# Tuning a minibinder against a STAS domain

The starting design is a 93-residue minibinder that lays two of its helices across a largely helical face of its target, a STAS domain-containing protein from Euryarchaeota. Every structure and outcome described here is predicted by computation, and none is measured.

Target sequence: MKKIPALRYRWGNTLDITTADREGKIVLSVTGRVDTSTAPELEQAINRQIENQKRQILLNFAGVTYISSGGLRVLLATAKKLKNPQDKFGLCCLAPEVLKILKLAGFTSIFAIYPSEGEALAGW

Starting design: SKEEEEALEKLLAVLGKYVFKKFLDRDDGEDDKDIDKLFDLMLELVVAKTKKEILEILDEIEDVLDKQVKKEDPKIYKELKKKIKKVKDLLNQ

Predicted structure:
């Protein structure tokens, strides 16, 4: 996807979330800023999978440039919902800035973080 | 400086652990606007770039600590206040 000058994206503060089903393992690929205004879209996408009995969920954050407390709250809520022994929840492909935020906030002890989608799914 | 960075990192480690525990212990449907604000302020502190920004955020964090954490968790309240004072003293030198 070709990058657009900042002016256009300034007015379109939304997430692009695509879903892939890999033999019952759900990958949500997220692009954009996960902030207070967009975090509900991420939460809704995750909740739809859980409501459809898909409880092995990987968030691919390769396109995520920023995460706010609202976004982190969605991640915590998801981890809490997916705490059964057969459930899987993790993140992959984090930008260094996003990973730094998650490490300092202590989130790396709650859910698994993987360098790539392939490495995440290999152990699921 | 290194002393400033170390003091800030120690503060963030204690604050993050506390906020994280509060979020994990929260029941579905519970609303705690003061913990939510503390969470947001912690994240702003992580990305703050100037001494002025840091000092303003620390003031706001202390307001939340005084309002809620002092009553609920007095030991962690005292620890956090001490670490905030250390950071403020170093930044104001």
């Amino acid at each position: 996807m070709k990058k657009i000058p900042a002016l256009r994206y300034r007015w379109g503060n939304t997430l692009d979330i695509t879903t892939a089903d890999r033999e019952g393992k759900i990958v949500l690929s997220v692009t954009g800023r996960v902030d207070t205004s967009t975090a509900p879209e991420l939460e809704q996408a995750i909740n739809r999978q859980i409501e459809n009995q898909k409880r092995q969920i990987l968030l691919n954050f390769a396109g995520v440039t920023y995460i706010s407390s609202g976004g982190l709250r969605v991640l915590l809520a998801t981890a809490k919902k997916l705490k059964n022994p057969q459930d899987k929840f993790g993140l992959c492909c984090l930008a260094p800035e996003v990973l730094k935020i998650l490490k300092l906030a202590g989130f790396t002890s709650i859910f698994a973080i993987y360098p790539s989608e392939g490495e995440a799914l290999a152990g699921w | 400086s290194k002393e400033e960075e170390e003091a800030l990192e120690k503060l963030l480690a204690v604050l993050g652990k506390y906020v994280f525990k509060k979020f994990l212990d929260r029941d579905d449907g519970e609303d705690d606007k003061d913990i939510d604000k503390l969470f947001d302020l912690m994240l702003e502190l992580v990305v703050a770039k100037t001494k002025k920004e840091i000092l303003e955020i620390l003031d706001e964090i202390e307001d939340v600590l005084d309002k809620q954490v002092k009553k609920e968790d007095p030991k962690i309240y005292k620890e956090l206040k001490k670490k905030i004072k250390k950071v403020k003293d170093l930044l104001n030198q």

From binder helix 1, F20, F23 and L24 cover a hydrophobic patch formed by target L76, F107 and I110. On helix 2, binder F39 and L43 sit over target S69 and L72, while M42, V46 and V47 reach the target's I101, L104 and A105. Polar links join binder D36 to target R73, binder D40 to target S69, and binder R26 to target K80.

Each mutant is made from, and compared with, the best design so far, called the reference.

## 1. F39R/L43V

With F39R and L43V in helix 2, the mutant ranks lower. Both original residues lean on target S69 and L72, and F39 also reaches L76 and F107. The mutant has no reliable predicted placement. Putting a charge on this greasy surface is plausibly costly, but the shorter valine may share the blame.

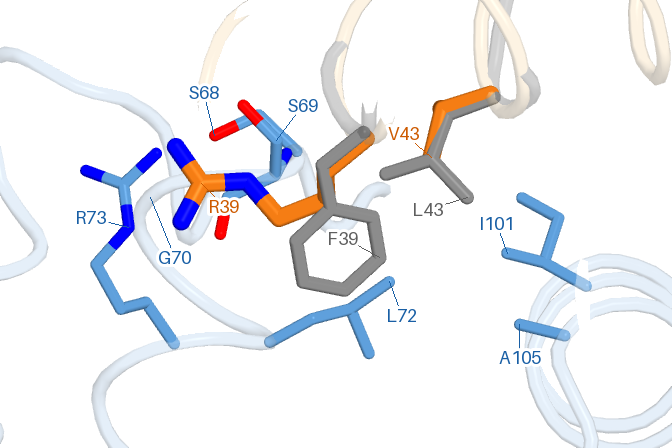
F39R/L43V laid onto the reference pose near target S69, L72 and R73, with old side chains in gray, new ones in orange and target residues in blue. The close-ups each come from a single predicted structure, whose polar contacts are dashed; the discussion ignores those that don't recur across predictions.

## 2. D27Y

D27Y, in the loop after helix 1, leaves the ranking about the same. Neither aspartate nor tyrosine keeps a contact with the target, so the added ring apparently finds nothing to hold.

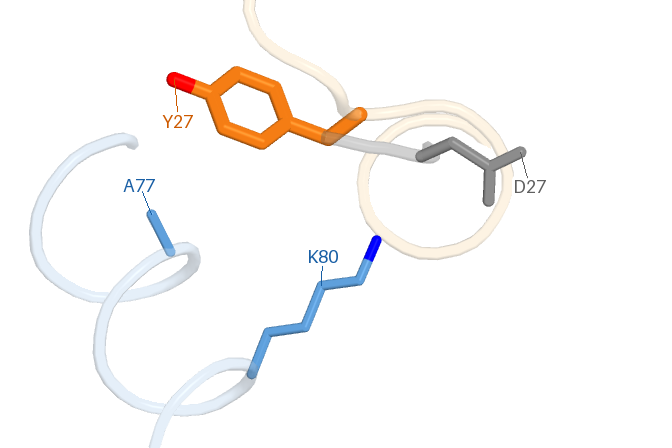
D27Y, shown with target A77 and K80.

## 3. L12S/V46M

Pairing L12S in helix 1 with V46M in helix 2 has little predicted effect. Binder position 12 only grazes target L104 either way. At position 46, methionine keeps target I101 and swaps L104 for A105, which looks like an even hydrophobic trade.

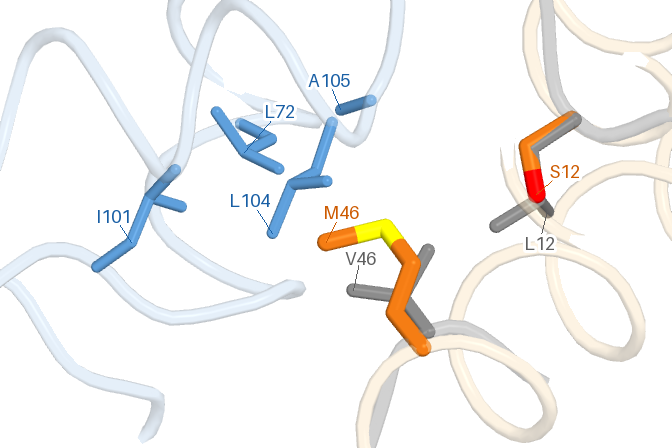
L12S/V46M near target I101, L104 and A105, with the old binder laid onto the new pose.

## 4. D36S

The helix 2 substitution D36S ranks about level with the reference. Aspartate's salt bridge to target R73 gives way to a hydrogen bond from serine to target S69. Either the new bond compensates or the salt bridge contributes little.

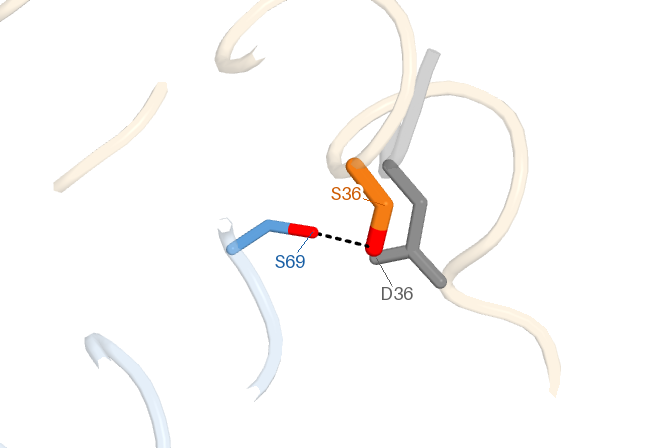
D36S beside target S69, with the old binder overlaid on the new pose.

## 5. F23D/D40H

Together, F23D in helix 1 and D40H in helix 2 give a predicted loss. In the reference, F23 rests against target R73 and L76, and D40 hydrogen-bonds to target S69. No dependable pose emerges for the mutant. Replacing a ring with a charge beside a leucine could hurt, as could disturbing the hydrogen bond.

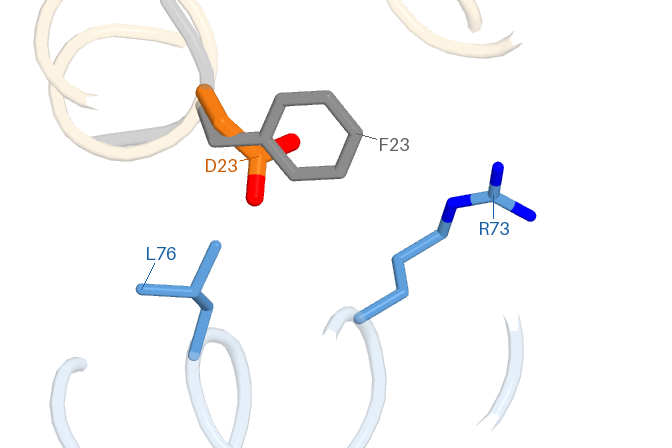
F23D laid onto the reference pose, next to target R73 and L76.

## 6. F39L

F39L, in helix 2, brings a large predicted gain and becomes the reference. Phenylalanine spans target S69, L72, L76 and F107, whereas leucine keeps only L76. The binder shifts, bringing its E9 against target L104, its F23 against K80 and its L24 against L76, while its V46 leaves I101.

The smaller, still hydrophobic side chain may let helix 1 settle more fully onto the target. A residue can lose contacts of its own while the modelled interface improves.

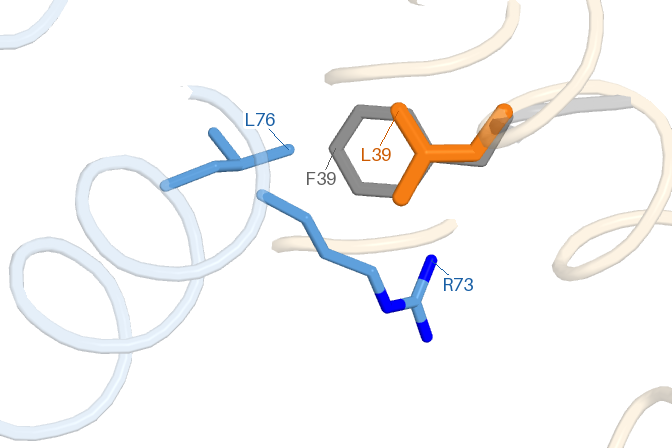
F39L near target R73 and L76, with the old binder superimposed on the new pose.

## 7. E62D

In helix 3, E62D makes no appreciable difference to the ranking. It shortens an acidic side chain that has no lasting contact with the target in either form.

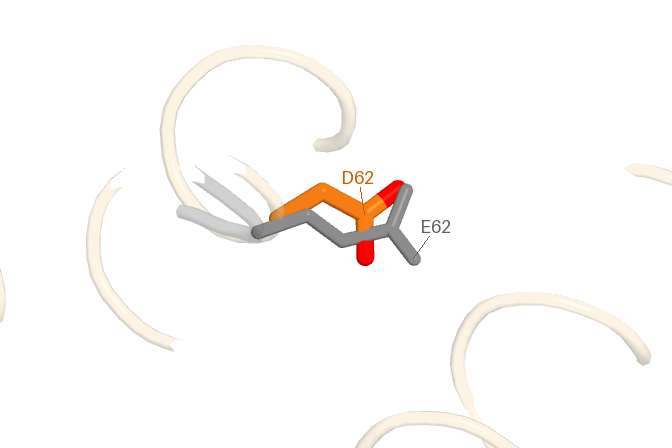
E62D, with no target residue near enough to draw.

## 8. L43T

The predicted effect of L43T in helix 2 is strongly negative. Leucine nestles among target S69, L72, R73 and F107, but threonine only brushes the first two. Binder F23 also loses its hold on target K80, although binder D36 gains a backbone hydrogen bond with R73. Threonine seems too short and polar to fill this spot.

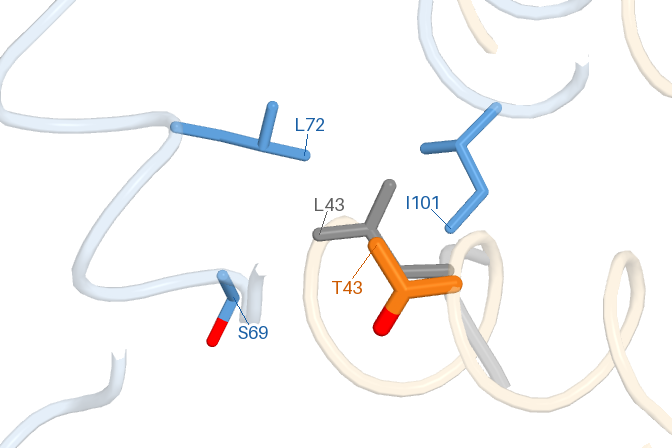
L43T near target S69, L72 and I101, with the old binder laid onto the new pose.

## 9. F23A/L39Y

Carrying F23A in helix 1 and L39Y in helix 2, this mutant ranks far lower. The binder adopts a different pose. Alanine gives up the ring's contacts with target L76 and K80. Tyrosine leaves target L76 for I67, S68, S69 and L72, hydrogen-bonding to the I67 backbone. Lost packing at 23 and restored bulk at 39 are both plausible causes.

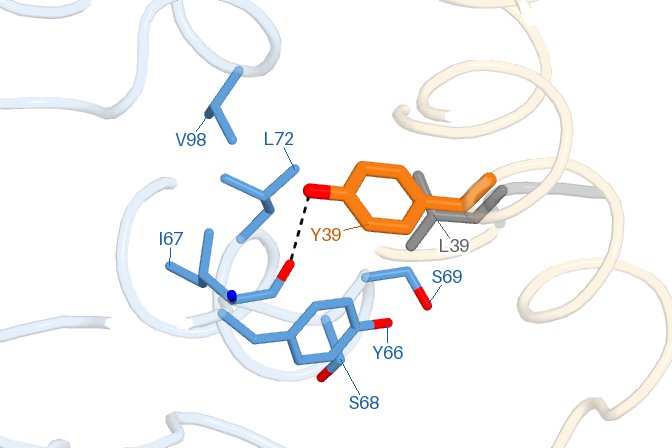
L39Y beside target I67, S68, S69 and L72, with the old binder overlaid on the new pose.

## 10. V47T

V47T, in helix 2, produces a large predicted loss. Valine lightly touches target I67, S68, S69, L72 and I101, while threonine holds no stable contact. As the pose shifts, binder L39 gains target L72 and F107, but binder F20 loses A105 and G106, and F23 stops resting on K80. The two side chains are similar in shape, so the hydroxyl is the likely problem, though such faint contacts hardly explain so large a drop.

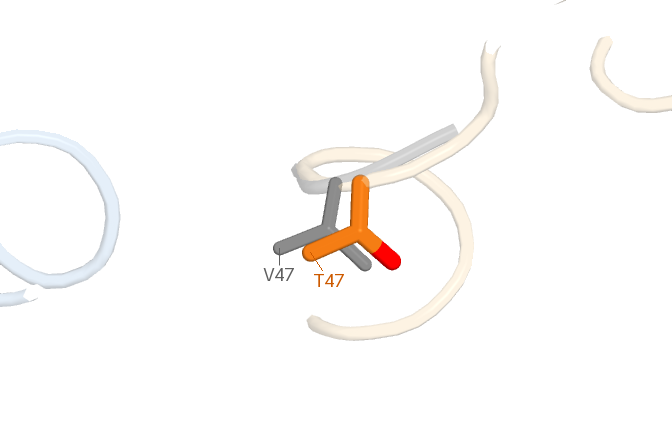
V47T with the old binder laid onto the new pose and no target residue close enough to draw.

## 11. F23I

The helix 1 mutant F23I ranks lower. Isoleucine retains target L76 and the backbone hydrogen bond with K80, but no longer lies against that lysine. Binder L43 also loses target F107. Hydrophobicity alone appears insufficient here, and the ring's reach probably matters.

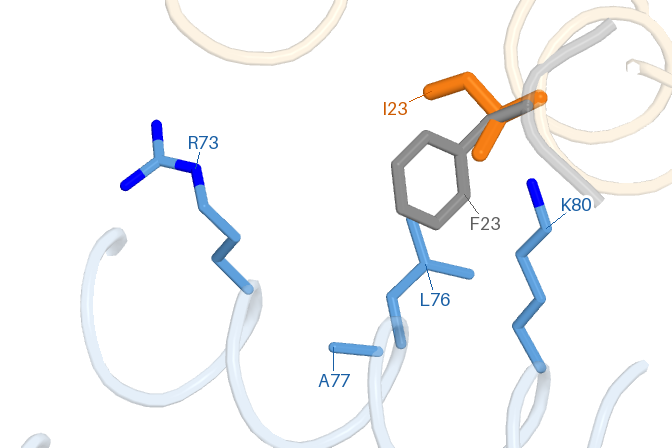
F23I among target R73, L76, A77 and K80.

## 12. D28S

The loop substitution D28S is essentially neutral in the prediction. Aspartate only skims target K80 and K83, and serine engages neither. Binder V46 regains target I101, but the reference stays as it is.

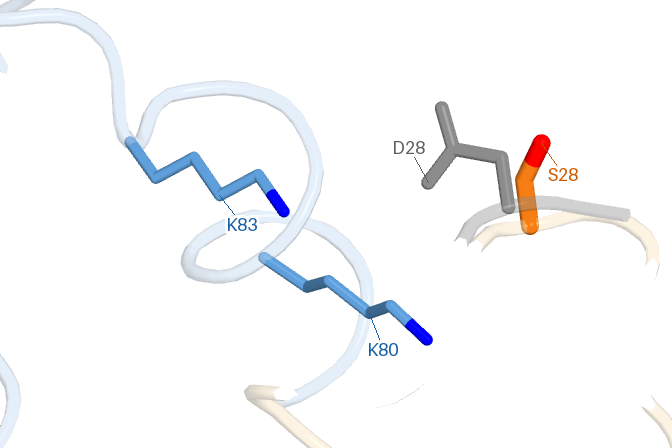
D28S, shown with target K80 and K83.

## 13. F20L/L43V

Combining F20L in helix 1 with L43V in helix 2 has a strongly negative predicted effect. In a shifted pose, position 20 keeps target L76 and I110 but loses A105, G106 and F107, and position 43 retains only target S69. Every shortening of L43 so far accompanies a loss, which casts suspicion on valine without clearing F20L.

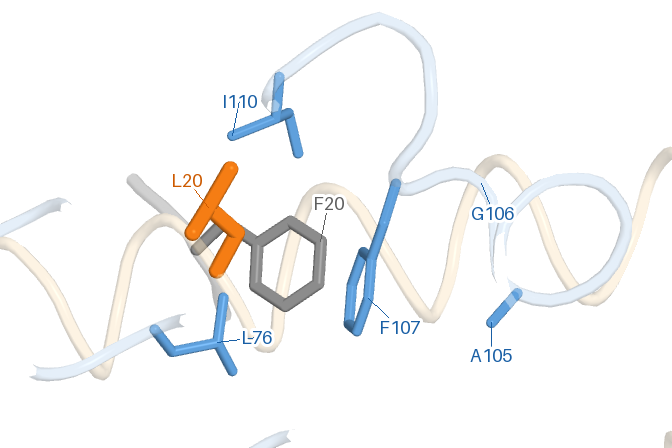
F20L facing target L76, A105, G106, F107 and I110.

## 14. F20S/L24Y

F20S and L24Y, both in helix 1, rank far lower as a pair. Of the broad patch beneath F20, serine holds only target F107. Tyrosine stays on target K80 and adds a backbone hydrogen bond, but abandons L76 and I110 as the pose moves. The pair probably strips away too much hydrophobic cover.

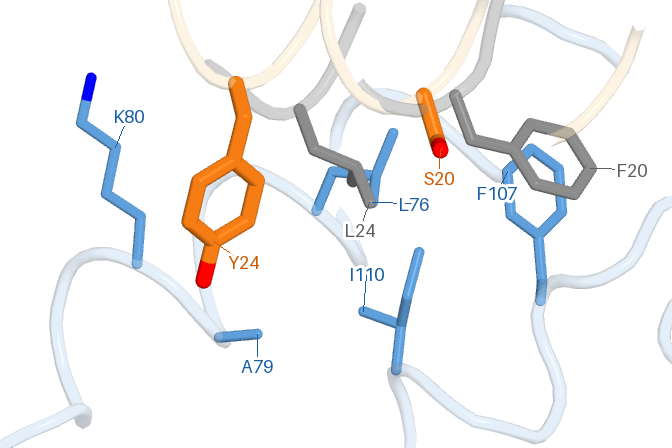
F20S/L24Y near target L76, K80, F107 and I110, with the old binder superimposed on the new pose.

## 15. R26M

R26M, in the loop, gives a large predicted loss. Arginine sits near the like-charged target K80, so removing its charge might seem helpful, and methionine preserves the backbone hydrogen bond. Yet the binder shifts: its L39 gains target S69, L72 and F107, while its F20 slips off A105 and G106 and its F23 off K80. Arginine may help shape the loop, but its own contacts do not explain the result.

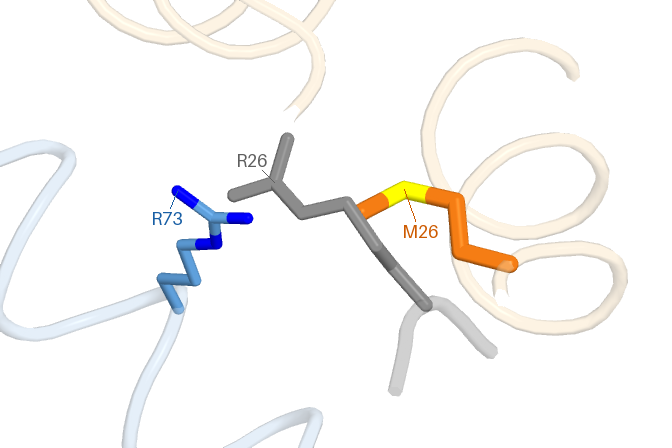
R26M and target R73, with the old binder laid onto the new pose.

## 16. M42F

With M42F in helix 2, the mutant ranks higher and becomes the reference. Methionine scarcely reaches target A105, whereas phenylalanine sits against it. Alanine's tiny side chain plausibly leaves room for a broad ring, and the benefit seems to outweigh binder L43 losing target F107.

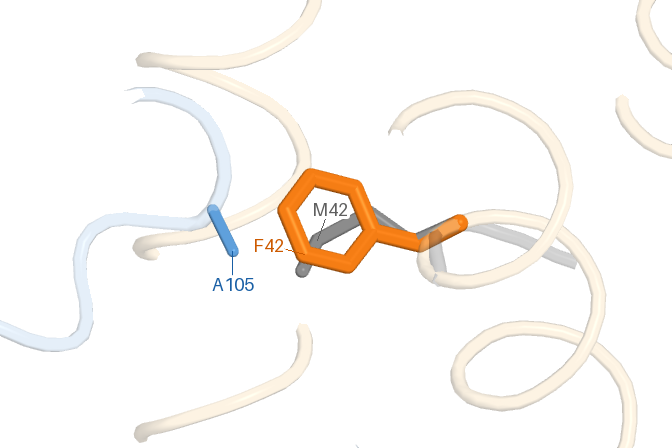
M42F next to target A105.

## 17. F20I/D27P

For F20I in helix 1 with D27P in the loop, the predicted effect is positive, and both are kept. Isoleucine holds target L76, F107 and I110 while releasing A105, and binder L43 recovers target F107. Position 27 makes no stable contact before or after. Isoleucine may fit better, or proline may stiffen the loop, but neither is tested alone.

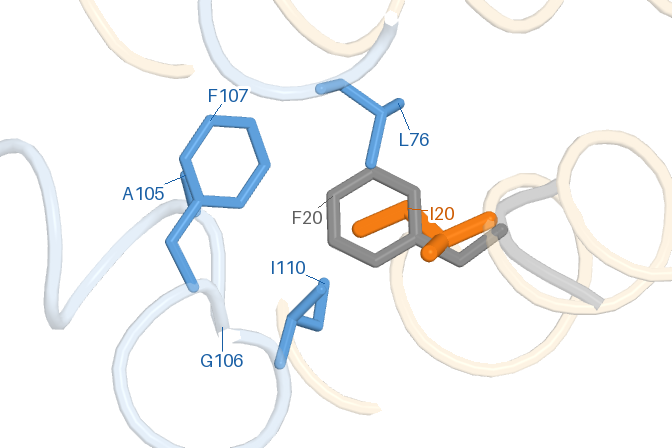
F20I facing target L76, A105, G106, F107 and I110.

## The final design and what the target wants

The best design carries F20I/D27P/F39L/M42F. It ranks far higher than the start, and its interface is confidently predicted.

Final sequence: SKEEEEALEKLLAVLGKYVIKKFLDRPDGEDDKDIDKLLDLFLELVVAKTKKEILEILDEIEDVLDKQVKKEDPKIYKELKKKIKKVKDLLNQ

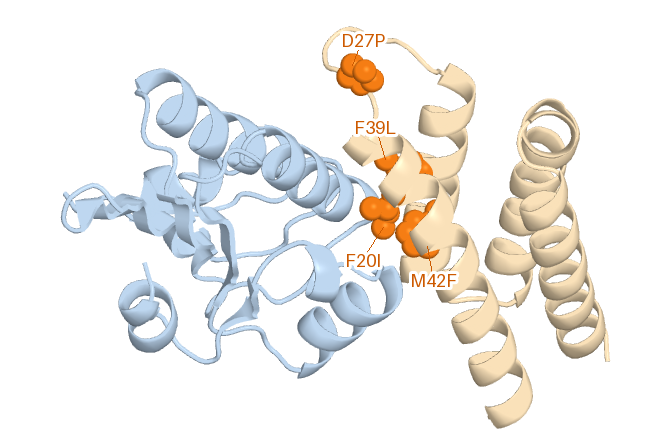
The final complex, with the target in pale blue, the binder in pale orange and the side chains changed by F20I/D27P/F39L/M42F as orange spheres.

The predictions favor well-fitted hydrophobic cover over target L72, L76, L104, A105, F107 and I110. On binder helix 1, that means isoleucine or phenylalanine at 20, phenylalanine at 23 to span target L76 and K80, and leucine at 24. On helix 2, they prefer leucine to phenylalanine at 39, a ring at 42, a full-length leucine at 43 and valine at 47. Binder E9, L12 and V46 surround target L104, and the last two tolerate the paired change tried.

Around this core, binder D36 and D40 form modelled salt bridges with target R73, although serine is tolerated at 36 in the starting design. Binder R26 is worth keeping despite the nearby target K80, while single changes at 27, 28 and 62 do little.

The predictions disfavor threonine at binder position 43 or 47, a smaller side chain at 23 and methionine at 26. On the less direct evidence of paired substitutions, they also argue against arginine or tyrosine at 39, valine at 43, and serine at 20 alongside tyrosine at 24.